# A minibinder against a bacterial nuclease, replacement by replacement

A tyrosine lies on one strand of the target, a nuclease from Gammaproteobacteria, offering a broad ring for other side chains to rest against. Around it are nonpolar strand residues and loops rich in aspartate.

Target sequence: MKVAGIKIFLGSLLLVSNIANADFVARVIGVTDGDTITVLDRSNNQIKVRLADIDAPEKSQPFGAKAKQALSDLTFNRNVYIQEKGYDKYHRLIGTVLVGVDPINRIMVKNGMAWAFREYLDDPIMLDLESYARKNKIGLWQDAKPVYPSMWRKNQSQ

Starting binder: MKDESQLDFSPDELEYLRLLVKEEKMSVEAVLEVLKSFPPFGNKKSTKPFTLKQVEELFKSLQ

Structure prediction before any mutation:
């Protein structure tokens, strides 16, 4: 079919609205690291989703494996609601992820599994959640000298 | 004025809420918590927070 129903072979000009930011229900079928999942939508499309507003330790970084495991424990094989916020420069979907009542992006920061992503921060309470985790030495904040993931990457390049 | 108490949910929002109520067996209080997520559900026209009564009526409609 097609595409655009039966009107297509009339040769008509289609007024196609750009529906770029659509929320959707999906199922988590993979977890790449502490801020990236792969979901399967209702049409069986696999979509890689980067969690908005957070920056988790890199896979090779201290606490990276724990951050990945925490995201997996919260999301793997669960139904999720993806609230689409856009795409990054690598064409990954950026979104807010809900599992049950739980806003996973916020939980990752509150539990000390990720930093608030200050470069592109939209969620108004995310810095408060990070401050909560830091003050209570939760998760990655148990480390005396935690390193912001972008700085970790620079250090690894020498 | 009369329309400010009505909830305005998208089909995808309703589908998720229905999944939570029917498959996840979530309570009316849990549904209220989801509606207050960021970005919020069903709040395109209203600046008022959802009342428990609005959520209870929604909850019944999702069953």
């Amino acid at each position: 079919m097609k595409v655009a129903g039966i009107k297509i072979f009339l040769g008509s000009l289609l007024l196609v609205s750009n529906i770029a930011n659509a929320d959707f229900v999906a199922r988590v079928i993979g977890v790449t690291d502490g801020d990236t999942i792969t979901v399967l939508d209702r049409s069986n499309n696999q979509i890689k989703v980067r969690l908005a507003d957070i920056d988790a330790p890199e896979k090779s970084q201290p606490f990276g494996a724990k951050a990945k495991q925490a995201l997996s424990d919260l999301t793997f094989n669960r139904n999720v609601y993806i609230q689409e916020k856009g795409y990054d420069k690598y064409h990954r979907l950026i979104g807010t992820v809900l599992v049950g009542v739980d806003p996973i992006n916020r939980i990752m920061v509150k539990n000390g599994m990720a930093w608030a992503f200050r470069e592109y921060l939209d969620d108004p309470i995310m810095l408060d959640l990070e401050s909560y985790a830091r003050k209570n030495k939760i998760g990655l904040w148990q480390d005396a000298k935690p390193v912001y993931p972008s700085m970790w990457r620079k250090n690894q390049s020498q | 004025m009369k329309d400010e108490s009505q909830l305005d949910f998208s089909p995808d929002e309703l589908e998720y809420l229905r999944l939570l109520v029917k498959e996840e067996k979530m309570s009316v209080e849990a549904v209220l918590e989801v509606l207050k997520s960021f970005p919020p559900f069903g709040n395109k026209k209203s600046t008022k927070p959802f009342t428990l009564k609005q959520v209870e009526e929604l909850f019944k409609s999702l069953q």

All structures and binding effects described here are inferred by computation, not observed.

That tyrosine is the target's Y81. The binder approaches it with its first helix and a later loop, while its second helix meets target V101. Each variant is built from, and compared with, the best design so far, called the parent sequence. Replacements are always in the binder.

## F41H

F41, in the binder's loop, rests against target Y81 and L98. With F41H, predicted binding gets worse. The variant has no reliable placement on the target. Histidine keeps a ring but is smaller and more polar, probably a poor match for these nonpolar surfaces.

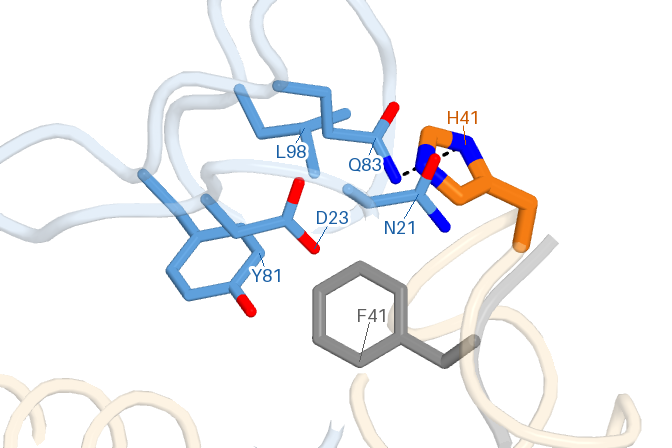
F41H near target Y81, Q83 and L98, with the old side chain gray, the new one orange and target residues blue. In every panel, a dashed line is a polar contact in that particular model; the text follows the consensus of the predictions, so the two can differ.

## E15N + F38Y

E15, on the first helix, touches target V25 and forms a salt bridge with R42; loop residue F38 lies against target D122, D123 and P124. This variant is predicted to bind less favorably than the parent sequence. Its position is uncertain, and either the lost charge or the added hydroxyl could be responsible.

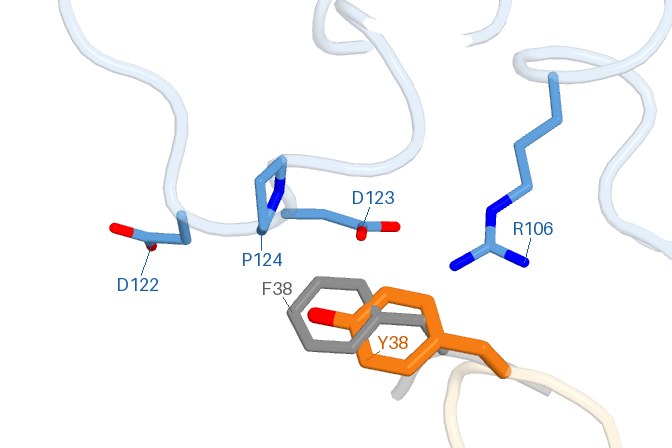
F38Y beside target R106, D122, D123 and P124.

## M26I + F41L

M26, between the helices, contacts target G100 and V101, while F41 meets target Y81 and L98. In this binder, the pair is predicted to reduce binding sharply. No dependable arrangement emerges. Both replacements remain hydrophobic, which suggests that shape matters at one position or both.

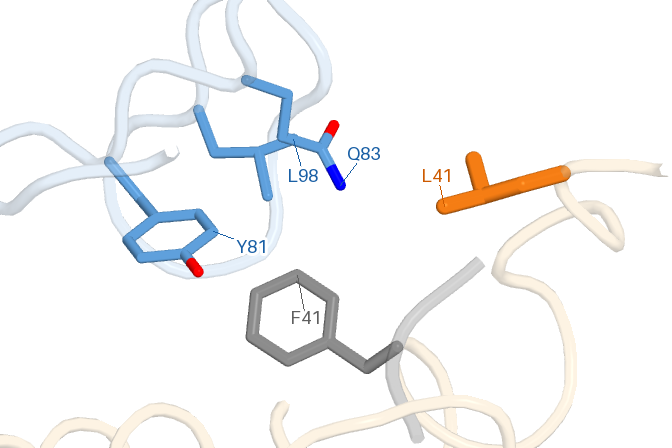
F41L near target Y81, Q83 and L98, with the variant overlaid on the parent's pose.

## P39S

Loop residue P39 touches target Q83 and hydrogen-bonds to it through the backbone. If P39S is applied, binding is expected to go down. The complex cannot be modelled with confidence. Proline restricts backbone rotation, so serine may leave the loop too flexible.

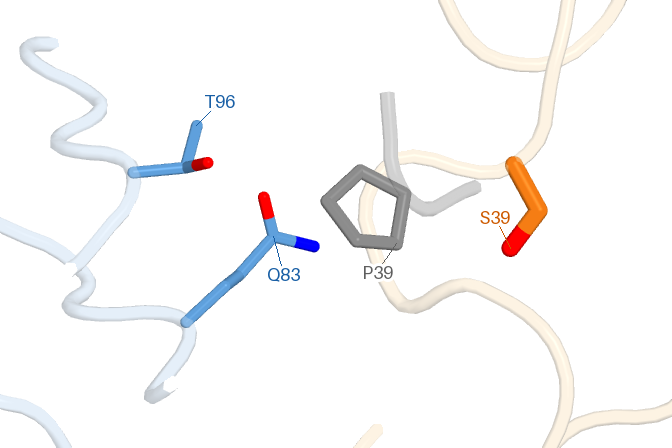
P39S beside target Q83 and T96.

## F41T

Here a small, polar threonine replaces the ring that meets target Y81 and L98. Predicted binding gets worse. The binder finds no convincing position, plausibly because threonine cannot cover the surface that phenylalanine does.

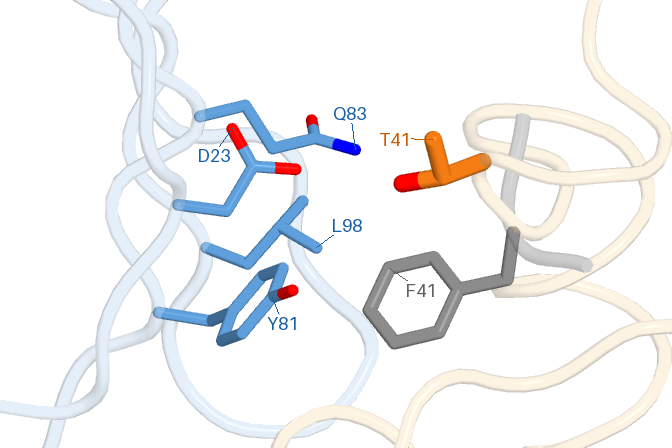
F41T near target Y81, Q83 and L98, with the variant overlaid on the parent's pose.

## E33R

E33, on the second helix, only grazes target V101. In the modelled complex, the E33R variant is predicted to bind more favorably than the parent sequence. Arginine lies along target V101 and forms a salt bridge with D102, and binder D12 gains contact with target Y81. The likely reason is that arginine supplies both a long nonpolar stem and a positive tip for the neighboring acid. E33R is carried forward.

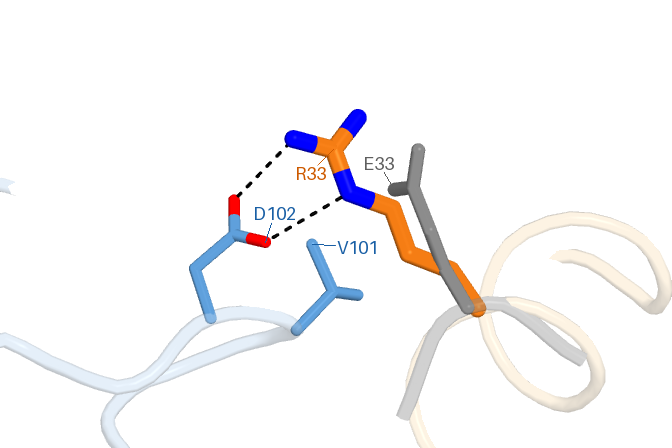
E33R beside target V101 and D102.

## D12K + Y16H

On the first helix, D12 touches target F24 and Y81 and pairs with R42. Binder Y16 nestles among target V25, V80, Y81 and L98, hydrogen-bonding to the G100 backbone. Together, the replacements greatly reduce computed binding. No trustworthy placement remains; charge reversal near target R42 and loss of tyrosine's reach are both plausible causes.

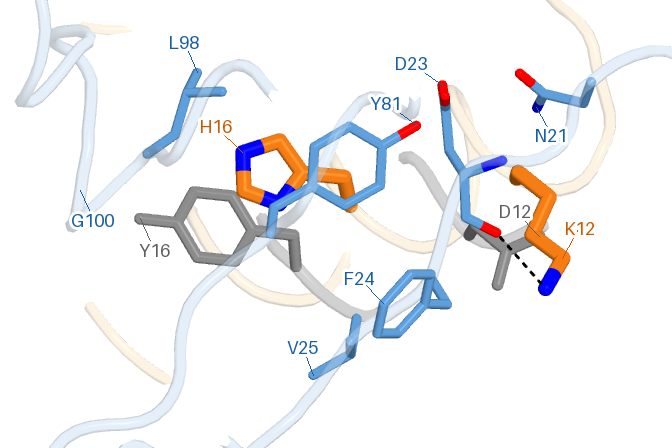
D12K + Y16H among target D23, F24, V25, Y81, L98 and G100.

## E13P + R33Q

E13, on the first helix, contacts target Y81, and R33 engages target V101 and D102. If both are replaced, binding is expected to fall steeply. The bound arrangement is unresolved. Proline may disturb the helix, and neutral glutamine cannot keep the salt bridge.

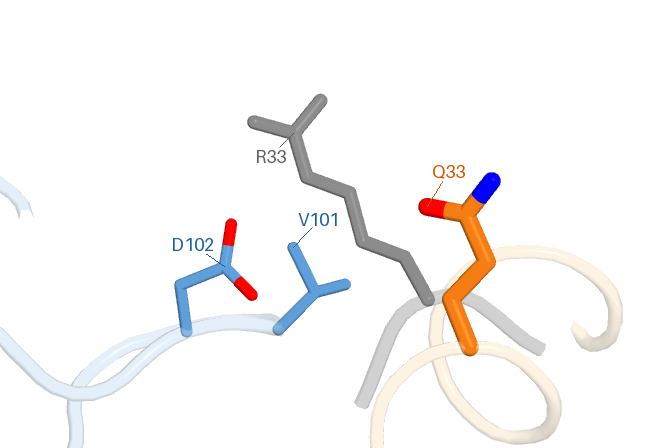
R33Q beside target V101 and D102.

## D12A + L19I

D12 meets target F24, Y81 and R42; farther along the helix, L19 touches target N79. With this pair, predicted binding gets much better.

A12 gives up the salt bridge but fits against target D23, F24 and Y81, while I19 keeps the N79 contact. Binder S10 gains a hydrogen bond to target D23 and F38 reaches target R106, although P39 loses its hydrogen bond to target Q83. Removing an acid near D23 may let the helix settle, but neither replacement is tested alone. Both join the parent sequence.

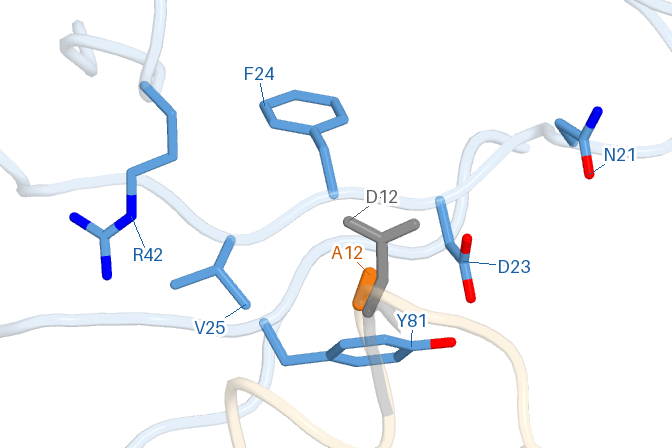
D12A near target D23, F24, R42 and Y81.

## E15V + F41L

E15 contacts target V25 and R42, and F41 covers target Y81 and L98. The variant is computed to bind less favorably than the parent sequence. Valine touches the same partners without the salt bridge, and leucine merely brushes target Q83 and L98. Binder S10 and A12 also lose contacts. Either the missing charge or the missing ring could explain the decline.

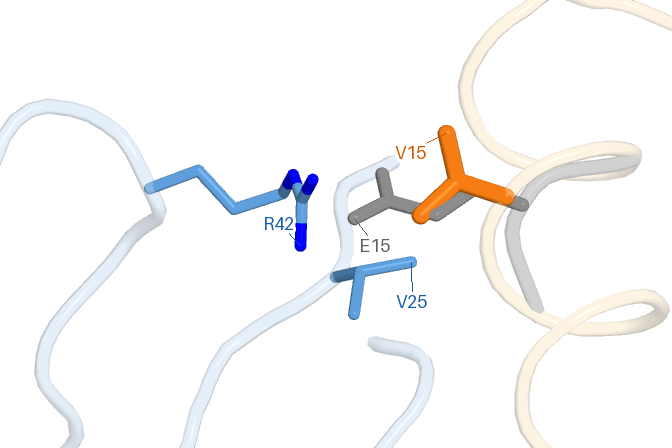
E15V beside target V25 and R42.

## F38R

F38 now sits against target R106, D122, D123 and P124. In this binder, F38R strongly reduces predicted binding. Arginine only skims target P103 and R106, and binder S10 loses its hydrogen bond. Despite the nearby acids, this patch seems to prefer a flat nonpolar ring, and target R106 may repel another positive charge.

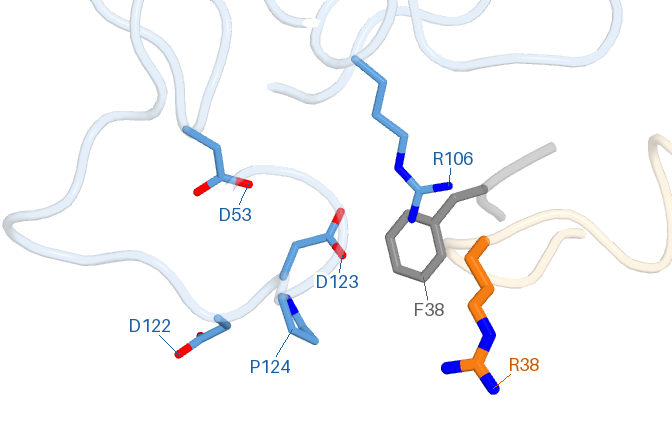
F38R near target R106, D122, D123 and P124.

## E13D + F38Y

E13 touches target Y81 close to the like-charged D23, and F38 spans target R106 and D122 through P124. If these replacements are made, binding is expected to drop substantially. D13 gains hydrogen bonds to target Y81 but remains near D23. Y38 keeps only target R106 and D123, and the binder's S10 hydrogen bond disappears. Lost packing may outweigh the new polar contacts.

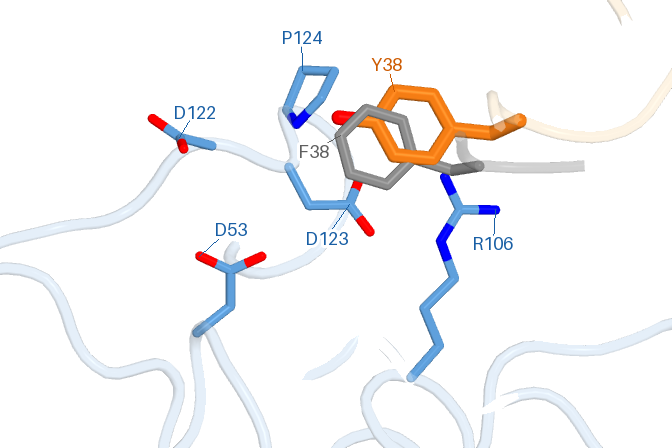
F38Y near target D53, R106, D122, D123 and P124.

## S37P

Loop residue S37 makes only glancing contact with target L98, V101 and P103. With S37P, modelled binding gets much worse. Proline has no lasting target contact, the binder shifts, and its distant S10 and A12 lose interactions. Proline probably forces a backbone shape that disturbs the wider fit.

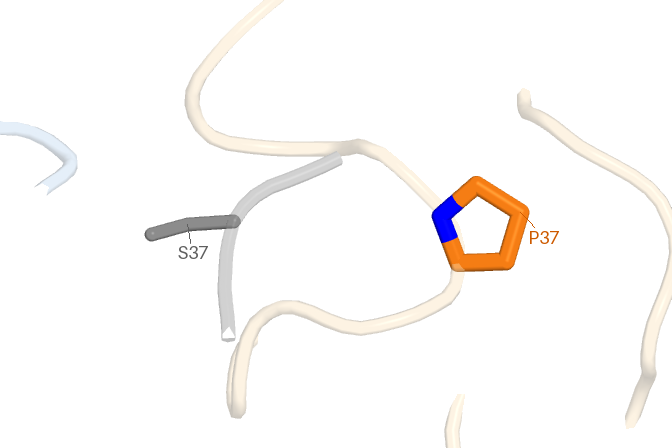
S37P with the old binder overlaid on the new pose and no target residue close enough to draw.

## E15D + P39I

E15 meets target V25 and R42, while P39 rests on target Q83 and T96. The variant is predicted to bind far less favorably than the parent sequence. D15 keeps the salt bridge, but I39 finds no steady partner. The binder shifts, gaining loop contacts elsewhere while its Y16 leaves target L98. A shorter acid could pull the helix out of place, or the loop may need proline's stiffness.

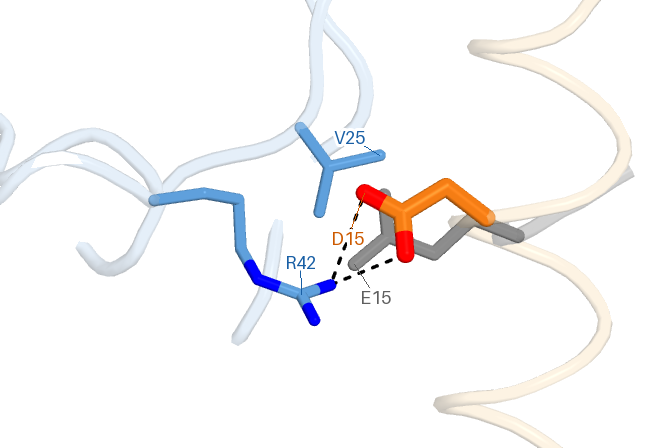
E15D beside target V25 and R42.

## L20N + F38E

L20, on the first helix, covers target G100, and F38 occupies the patch around target P124. These polar replacements reduce predicted binding. Both new side chains make only faint contact, and binder Y16 loses target V25. Reduced nonpolar coverage is the likely cost.

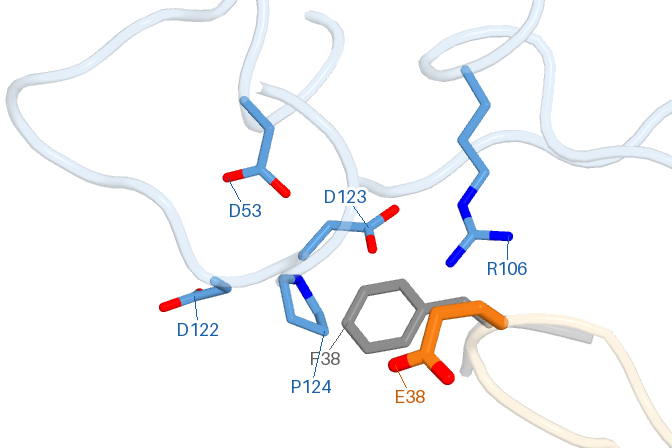
F38E near target R106, D122, D123 and P124.

## L20Y + V34Y

L20 touches target G100, and V34, on the second helix, touches target V101. If both become tyrosine, binding is expected to go down sharply. No credible placement is found. Two bulky rings may be more than the space around this target loop allows.

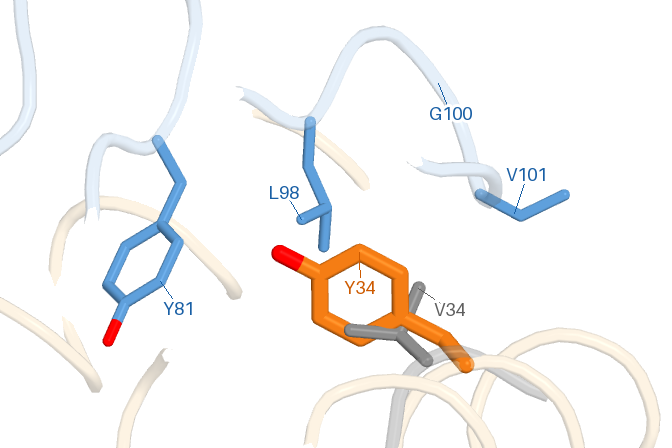
V34Y near target Y81, L98, G100 and V101, with the variant overlaid on the parent's pose.

## A12Y + R33M

A12 fits against target D23, F24 and Y81, and R33 engages target V101 and D102. Here, predicted binding gets much worse. Y12 loses target Y81, while M33 keeps target V101 but has no salt bridge. Binder P39 regains its hydrogen bond as S10 loses its own. Crowding at position 12 and lost charge at 33 may both contribute.

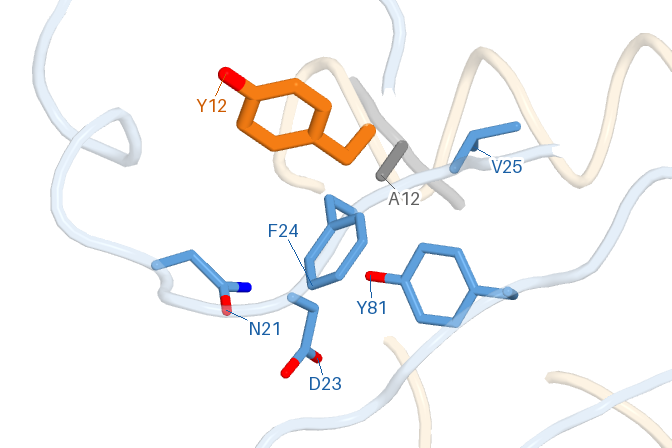
A12Y near target D23, F24, V25 and Y81.

## M26Q + K48E

M26 lies against target G100 and V101, whereas loop residue K48 has no consistent target contact. This variant is computed to bind more favorably than the parent sequence. Q26 just brushes target V101, and E48 still has no steady partner, so the contacts do not explain the gain. Both replacements are carried forward.

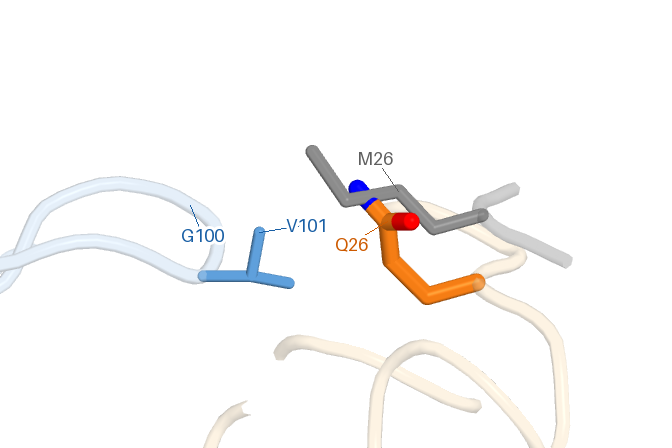
M26Q beside target G100 and V101.

## E13M + F41Y

E13 touches target Y81 near D23, and F41 meets target Y81 and L98. In this binder, the pair reduces computed binding. M13 keeps its contact without the charge repulsion, but Y41 moves to target T96. The binder shifts, and its F38 leaves target D122, D123 and P124. The added hydroxyl may redirect the loop, though methionine's part cannot be separated.

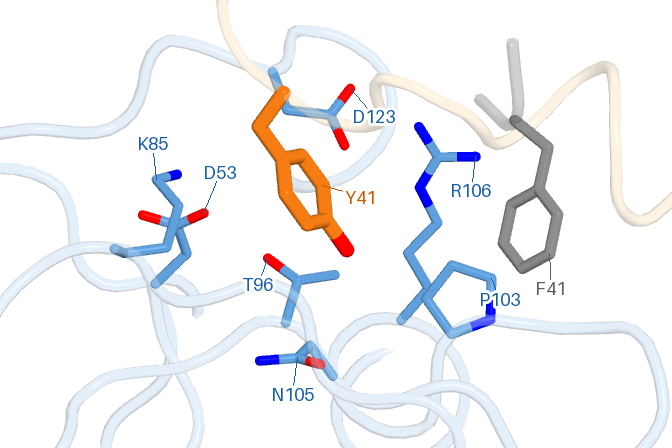
F41Y near target T96, P103, R106 and D123, with the old binder overlaid on the new pose.

## The resulting design

The best design carries D12A + L19I + M26Q + E33R + K48E. It is predicted to bind far better than the starting binder, with a confidently modelled interface.

Final binder: MKDESQLDFSPAELEYLRILVKEEKQSVEAVLRVLKSFPPFGNKKSTEPFTLKQVEELFKSLQ

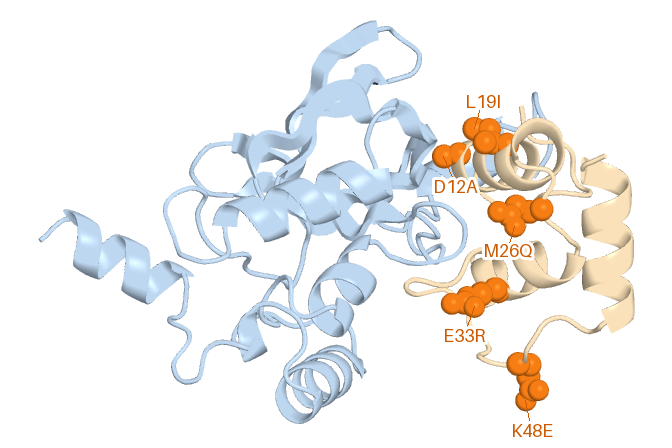
The final complex, with the target pale blue, the binder pale orange and side chains that differ from the start as orange spheres.

## What this target wants

The predictions favor three aromatic side chains on the binder: Y16 among target V25, V80, Y81 and L98; F41 against target Y81 and L98; and F38 between target R106 and D122 through P124. Every variant replacing either phenylalanine fares worse, although the tyrosine and leucine replacements always come with other changes, as does the only replacement of Y16.

Around these rings, the models favor complementary charges, with binder E15 paired to target R42 and binder R33 to target D102. The final complex also pairs binder E24 with target R78. Near target D23, the preferred arrangement is a small, neutral A12, introduced alongside I19, and a hydrogen bond from binder S10. The binder's aliphatic I19, L20 and V34 cover target N79, G100 and V101.

The predictions also favor preserving the binder's loop, with proline at 39 and none at 37. They argue against charged residues at 38 and smaller polar ones at 41. More tentatively, because the evidence comes from paired replacements, they discourage bulky rings at 12, 20 and 34 and neutral residues at 15 and 33.